The target is an antitoxin Xre/MbcA/ParS-like toxin-binding domain-containing protein from Micrococcales, possibly just one domain of it: MDSTTFVQVMQEIGTAGLSQTEVARAVGASPRTVQTWAAGSNQPRGVRAQRLLDVRLMVQKLGDIYTAEGIRIWLHSRNEHLGLTRPIDRLSQGDVDEVLREVESLHGGW

The starting binder is a 117-residue nanobody: QVQLQESGGGLVQPGGSLRLSCAASGSTIRNYPVGWYRQAPGKQREPVAISFPKGSLYYAEPVKGRFTISRDNAQNKVYLQMNSLKPEDTAVYYCWLQDPRTKEESWGQGTQVTVSS

The two are predicted to dock like this:
Amino acid sequence: MDSTTFVQVMQEIGTAGLSQTEVARAVGASPRTVQTWAAGSNQPRGVRAQRLLDVRLMVQKLGDIYTAEGIRIWLHSRNEHLGLTRPIDRLSQGDVDEVLREVESLHGGW
Amino acid sequence: QVQLQESGGGLVQPGGSLRLSCAASGSTIRNYPVGWYRQAPGKQREPVAISFPKGSLYYAEPVKGRFTISRDNAQNKVYLQMNSLKPEDTAVYYCWLQDPRTKEESWGQGTQVTVSS
């Protein structure tokens, strides 16, 4: 995967309502580093690349049921299934699998 | 199409309380994110409190600890308890929901809340 492809990933995540600061927290990078990915002047590697792709998958799944504003609001909501923590904070702790499982349960509840 | 009707707005002194109600008709709200937005004069409409299905709750930072959203799925109603009101809370408050199957939004007509001495 090249830097141009990650520019597209960053565009999808941004359109879905996450800021570069929120992305940085979720993948364990600085906001400045994430800005270089969005600009195409650098690209994530290793765990950071995997985390970024997981964030895209999460926002794609949320986008099936919520608008971009709705996704942002949900990510900042206290969630009982996550012990009254916010999904955005759980992502920053590396708990992407738990957040993805919660997102999948939203699809099954309709 | 879900229809939403707010009530409970009014004039109140700083430090006072109001309870807003929103009655929904046309569909059950059980599986909908539902809640309240507000718009102050000259400002953009902003989310205040949202109840998501399955127990997730959102509160905007300026209202945390003062406002409480609740829903009654059996009566198809949503409430906003507003305590310790401040002049900054003055706005038209709108009930809102979004159908997760179509992403269509529904809005009430709004109820005025004015906090003034």
């Amino acid at each position: 995967m090249d830097s141009t492809t990650f520019v597209q990933v960053m565009q999808e995540i941004g359109t879905a309502g996450l800021s570069q600061t929120e992305v940085a927290r979720a993948v364990g990078a600085s906001p400045r580093t994430v800005q270089t990915w969005a600009a195409g002047s650098n690209q994530p590697r290793g765990v950071r690349a995997q985390r970024l792709l997981d964030v895209r998958l999460m926002v794609q799944k949320l986008g099936d049921i919520y608008t971009a504003e709705g996704i942002r609001i949900w990510l900042h909501s206290r969630n009982e299934h996550l012990g009254l923590t916010r999904p955005i904070d759980r992502l920053s702790q590396g708990d992407v699998d738990e957040v993805l499982r919660e997102v999948e349960s939203l699809h099954g509840g309709w | 199409q879900v229809q939403l009707q707010e009530s409970g707005g009014g004039l109140v002194q700083p430090g006072g309380s109001l309870r807003l109600s929103c009655a929904a008709s046309g569909s059950t709200i059980r599986n909908y994110p539902v809640g309240w937005y507000r718009q102050a004069p000259g400002k953009q409409r902003e989310p205040v409190a949202i109840s998501f299905p399955k127990g997730s709750l959102y509160y905007a930072e300026p209202v945390k600890g003062r406002f409480t959203i609740s829903r009654d799925n059996a009566q198809n109603k949503v409430y906003l308890q507003m305590n310790s009101l401040k002049p900054e809370d003055t706005a038209v408050y709108y009930c809102w929901l979004q159908d997760p199957r179509t992403k269509e939004e529904s809005w009430g007509q709004g109820t005025q809340v004015t906090v003034s001495s």

The site takes in helical target residues, including I65, E69, I73 and W74, along with Y66, T67, the S77 to H81 loop and W110. The nanobody meets it with all three CDRs and some framework, and is numbered sequentially, not by an antibody scheme. Every structure and binding effect described here is computed, and none is measured.

The first variant is L57I in the binder's CDR2, where the leucine makes a backbone-to-backbone hydrogen bond with target R78. Predicted binding is essentially unchanged, so the starting design remains the running best. Isoleucine keeps the same bond, as you might expect of a contact made through the main chain.

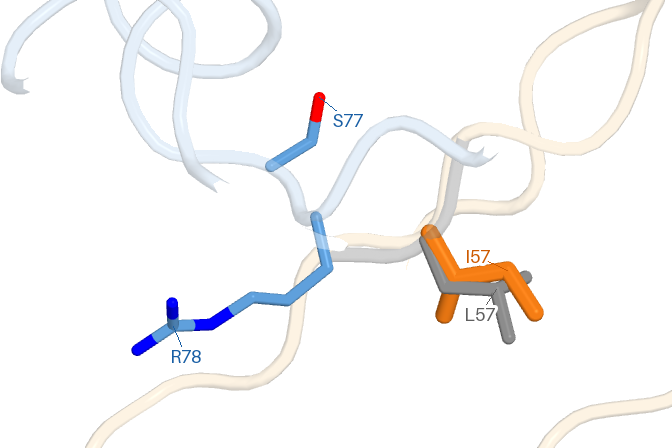
L57I beside target S77 and R78, with the old side chain gray, the new one orange and target residues blue. Only one of the repeated predictions is pictured each time, with dashes for its possible hydrogen bonds; only those that persist from model to model count as bonds in the text.

In CDR3, P100W replaces a proline that rests against target I65 and W110. Predicted binding is much weaker, and proline stays. No reliable complex emerges, so there are no new contacts to inspect. The indole may be too large, or the loop may need proline's rigidity.

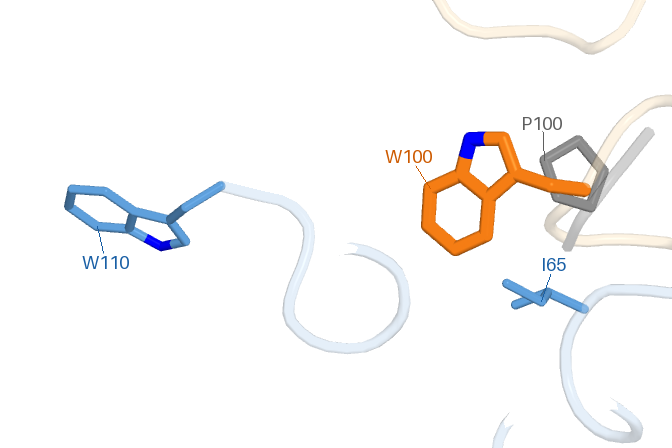
P100W with target I65 and W110.

Q98T alters a CDR3 glutamine that only grazes target I65, Y66 and T67. The variant scores far below the running best and has no trustworthy placement on the target. Such light contacts do not explain the loss, though a β-branched residue could conceivably reshape the loop.

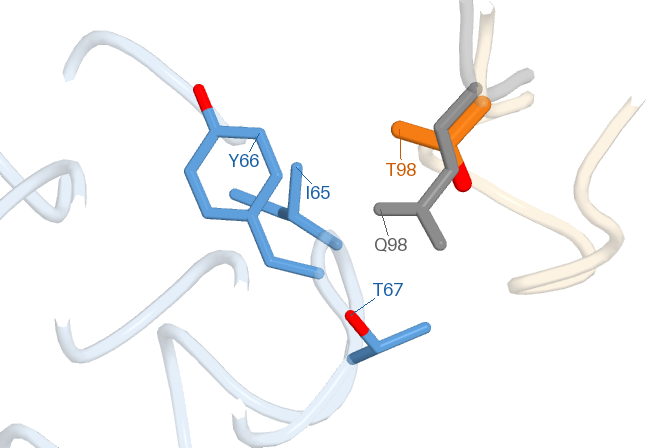
Q98T near target I65, Y66 and T67.

Binder Y58 in CDR2 lies against target I73, H76 and S77, and Y58D makes it an aspartate. The modelled interface deteriorates sharply, to the point that the binding mode is uncertain. The likely cost is losing a broad ring and putting a charge beside hydrophobic I73.

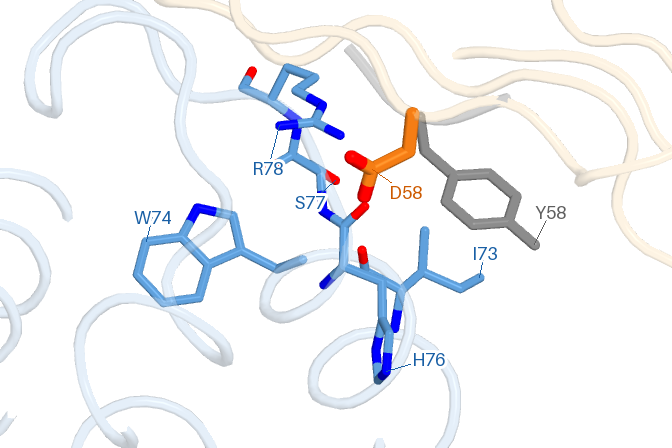
Y58D laid onto the earlier design's pose, with target I73, H76 and S77.

Y58I tries a hydrocarbon side chain against the same target residues. This replacement is predicted to be severely damaging too, with no dependable pose, and tyrosine is kept. Aspartate's charge therefore cannot be the whole story: the ring's reach or flat shape probably matters.

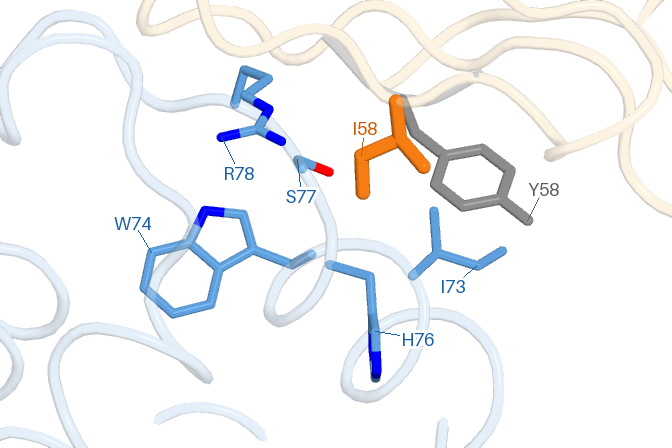
Y58I overlaid on the earlier design's pose, alongside target I73, H76 and S77.

P53W changes the CDR2 proline that touches target W110. Predicted binding is far weaker, and the replacement is dropped. The nanobody can no longer be placed with confidence, perhaps because tryptophan crowds the site or frees a turn that proline holds in shape.

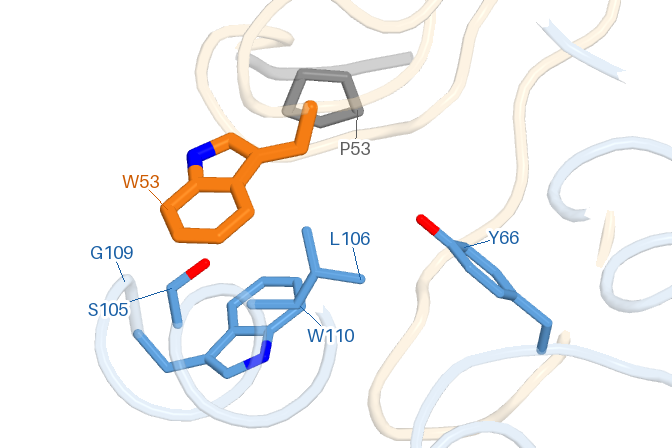
P53W among target Y66, S105, L106 and W110.

Its neighbor F52 nestles among target Y66, I73, W74 and S77, and F52D swaps that ring for a carboxylate. The result scores far below the running best and yields no credible complex. Aspartate would leave this largely hydrophobic patch unfilled and be poorly solvated there, a plausible reason for the loss.

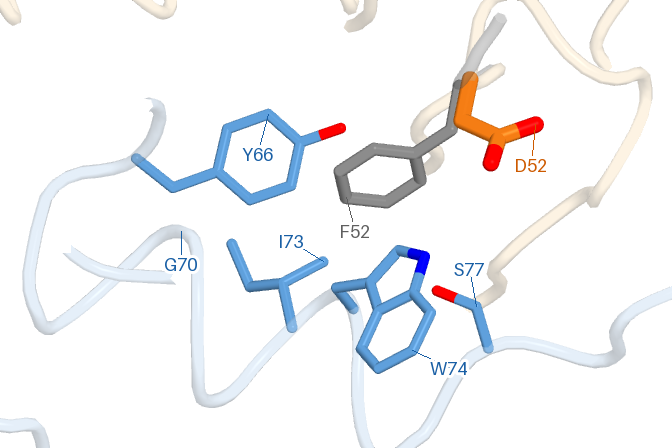
F52D placed on the earlier design's pose, with target Y66, I73, W74 and S77.

L57H returns to the binder leucine whose backbone pairs with target R78. The modelled interface deteriorates badly, so leucine stays. No convincing pose is found, and the contacts offer no explanation, since histidine has the same backbone groups.

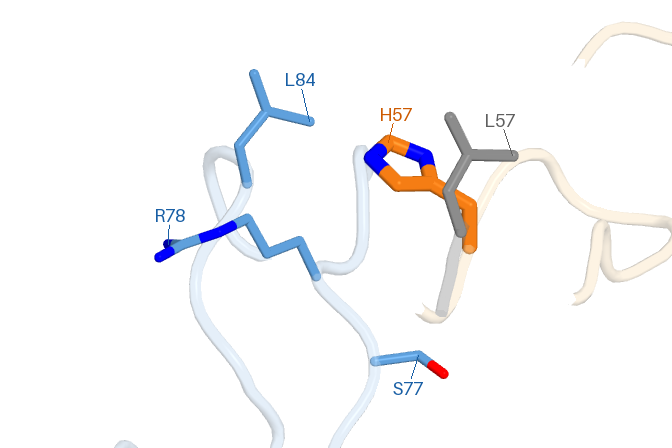
L57H with target S77, R78 and L84.

K54R replaces a CDR2 lysine that leans on target H81 and hydrogen-bonds to the backbone of target S105. Predicted binding is stronger, and this variant becomes the running best. The arginine forms a salt bridge with target E102, hydrogen-bonds to H81 through both backbone and side-chain contacts, and packs against H81, S105 and L106, although the bond to S105 is gone. Binder S56 also settles against target N79. With the charge unchanged, the gain probably comes from the reach and multiple donors of the guanidinium group.

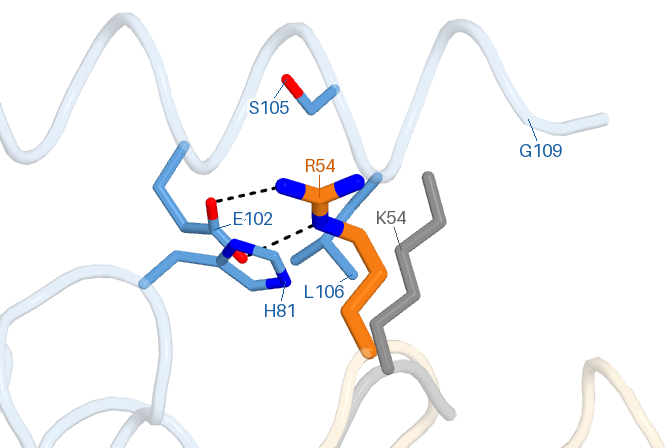
K54R with target H81, E102, S105 and L106.

With R54 in place, S56R changes the binder serine that touches and hydrogen-bonds to target N79. The replacement is predicted to be highly damaging and is not kept. There is no reliable pose to examine, but a long cation may not fit so close to the target loop, with target R78 and binder R54 nearby.

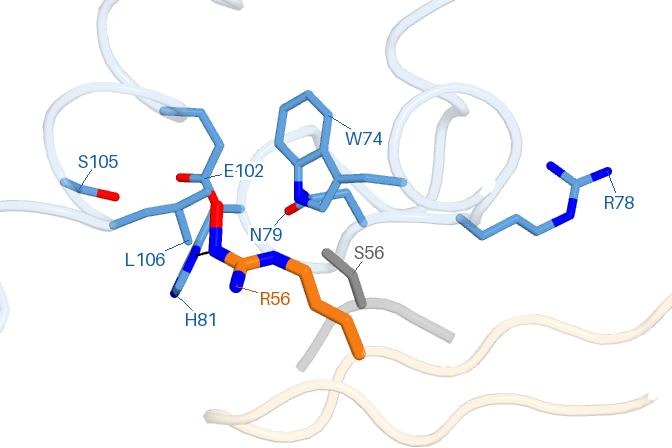
S56R with target W74, R78, N79 and H81.

In the running best, binder Q98 hydrogen-bonds to the backbone of target T67, and Q98R makes it an arginine. This variant scores far lower, its binding mode is unresolved, and glutamine stays. Since a shorter and a longer residue both fare badly, glutamine's size and neutral amide may suit this spot particularly well.

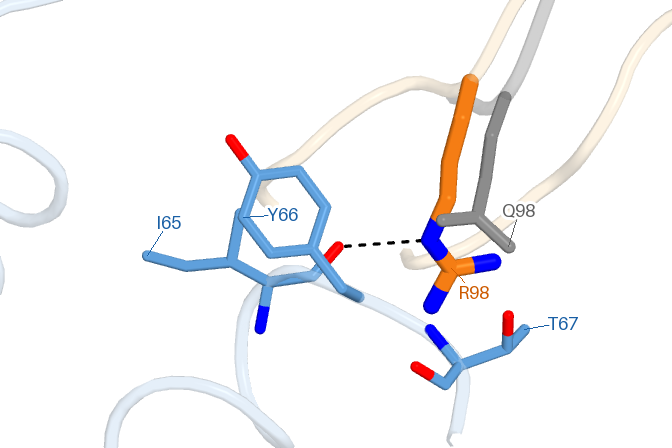
Q98R next to target I65, Y66 and T67.

G55Y adds a ring at a CDR2 glycine that merely brushes target R78 and E80. The modelled interface improves, and the running best now carries both K54R and G55Y. Y55 packs against E80, and their backbones form a hydrogen bond, while binder R54 gives up its backbone hydrogen bond with target H81. The added surface and a small shift in the loop presumably outweigh that loss.

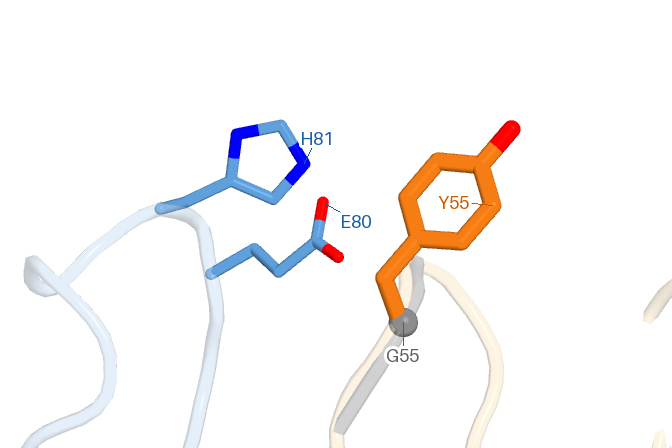
G55Y with target E80 and H81.

On this background, L57H again replaces the leucine that is backbone-bonded to target R78. This time it is predicted to be tolerated, with no clear gain, so the running best stands. Histidine preserves the bond to R78. One possibility is that R54 and Y55 now steady the loop, but the earlier collapse could also reflect an uncertain prediction.

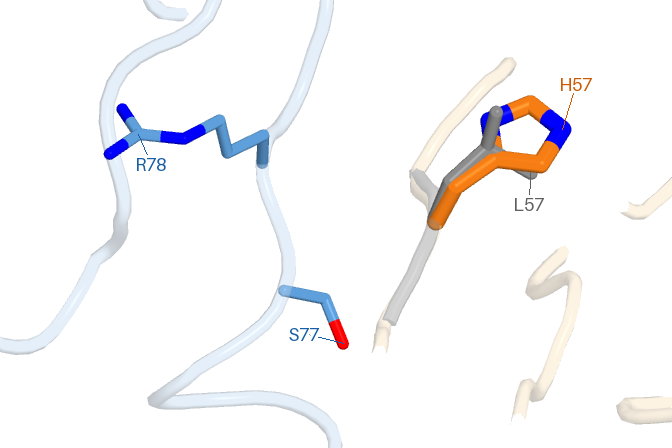
L57H in the design carrying R54 and Y55, with target S77 and R78.

S56A removes the hydroxyl from binder S56, which in the running best touches target N79 without a hydrogen bond. The variant scores about level, and serine is retained. Alanine still contacts N79, although binder N31 in CDR1 loses touch with target W110. Set beside S56R, this suggests that small size matters more here than the hydroxyl.

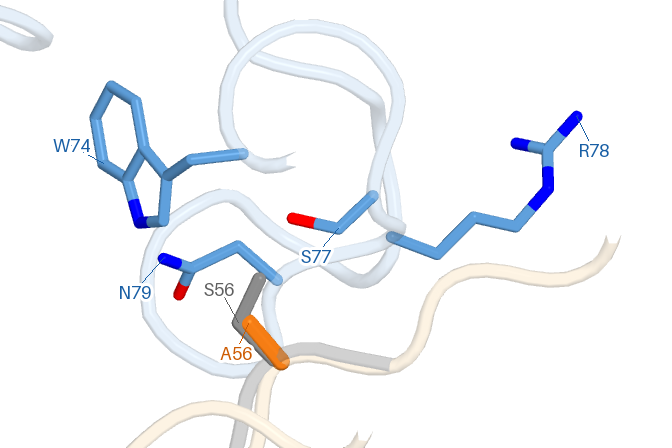
S56A with target S77, R78 and N79.

Y58L puts leucine in place of the binder tyrosine covering target I73, H76 and S77. Predicted binding is much weaker, no well-defined complex forms, and the replacement is discarded. Like isoleucine, leucine offers hydrophobicity without a flat ring, and that appears insufficient even with R54 and Y55 present.

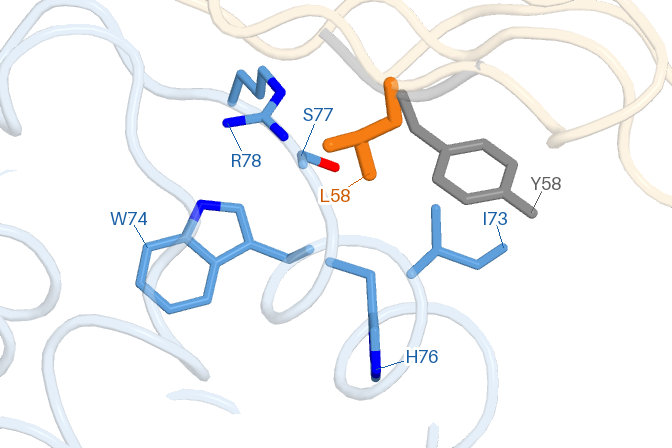
Y58L superimposed on the earlier design's pose, with target I73, H76 and S77.

L57Q brings a polar amide to the binder position whose main chain bonds to target R78. Predicted binding holds about steady, and the running best keeps its leucine. The backbone bond survives again, consistent with this side chain contributing little direct contact.

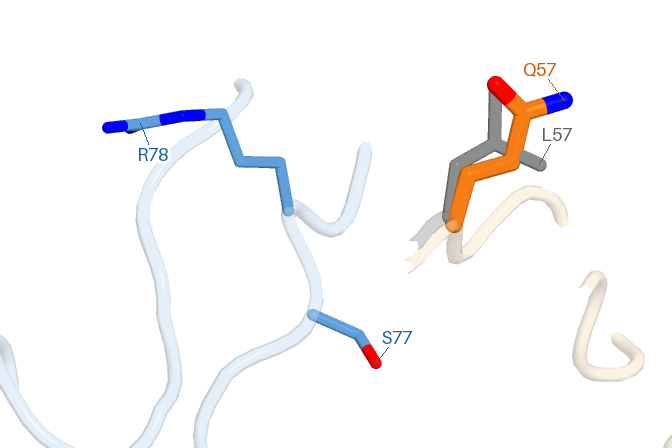
L57Q beside target S77 and R78.

The overall best design carries K54R and G55Y, scores far above the start and has a confidently predicted interface. Its sequence is: QVQLQESGGGLVQPGGSLRLSCAASGSTIRNYPVGWYRQAPGKQREPVAISFPRYSLYYAEPVKGRFTISRDNAQNKVYLQMNSLKPEDTAVYYCWLQDPRTKEESWGQGTQVTVSS

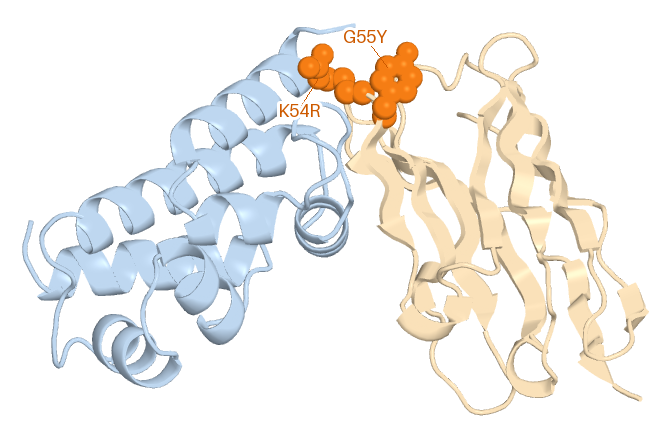
The whole final complex, with the target pale blue, the binder pale orange and the side chains that differ from the start as orange spheres.

For this target, the predictions favor a binder that covers the patch around I73 with aromatic rings. Keep binder F52 against target Y66, I73, W74 and S77, and binder Y58 against I73, H76 and S77. Aspartate at either position is predicted to be very costly, as are isoleucine and leucine at 58, while other aromatics are untested.

The modelled gains come from CDR2, along the target's R78 to H81 loop and the neighboring helix. Binder position 54 favors arginine, which reaches target E102 and H81, and position 55 favors tyrosine against E80. Position 56 seems to need a small residue, serine or alanine, rather than arginine. Position 57 works through its backbone bond to target R78 and accepts several side chains, though histidine is tolerated only in the design with R54 and Y55.

The predictions also favor keeping binder P53 and P100 over tryptophan, and Q98 over threonine or arginine; in the final model, Q98 packs against target Y66 and T67 and hydrogen-bonds to T67. Binder P33, Y37, P47, I50 and K103 make further contacts but are never varied, so their importance is unknown. The same goes for the like-charge approaches of binder K64 to target R78 and binder E105 to target E69.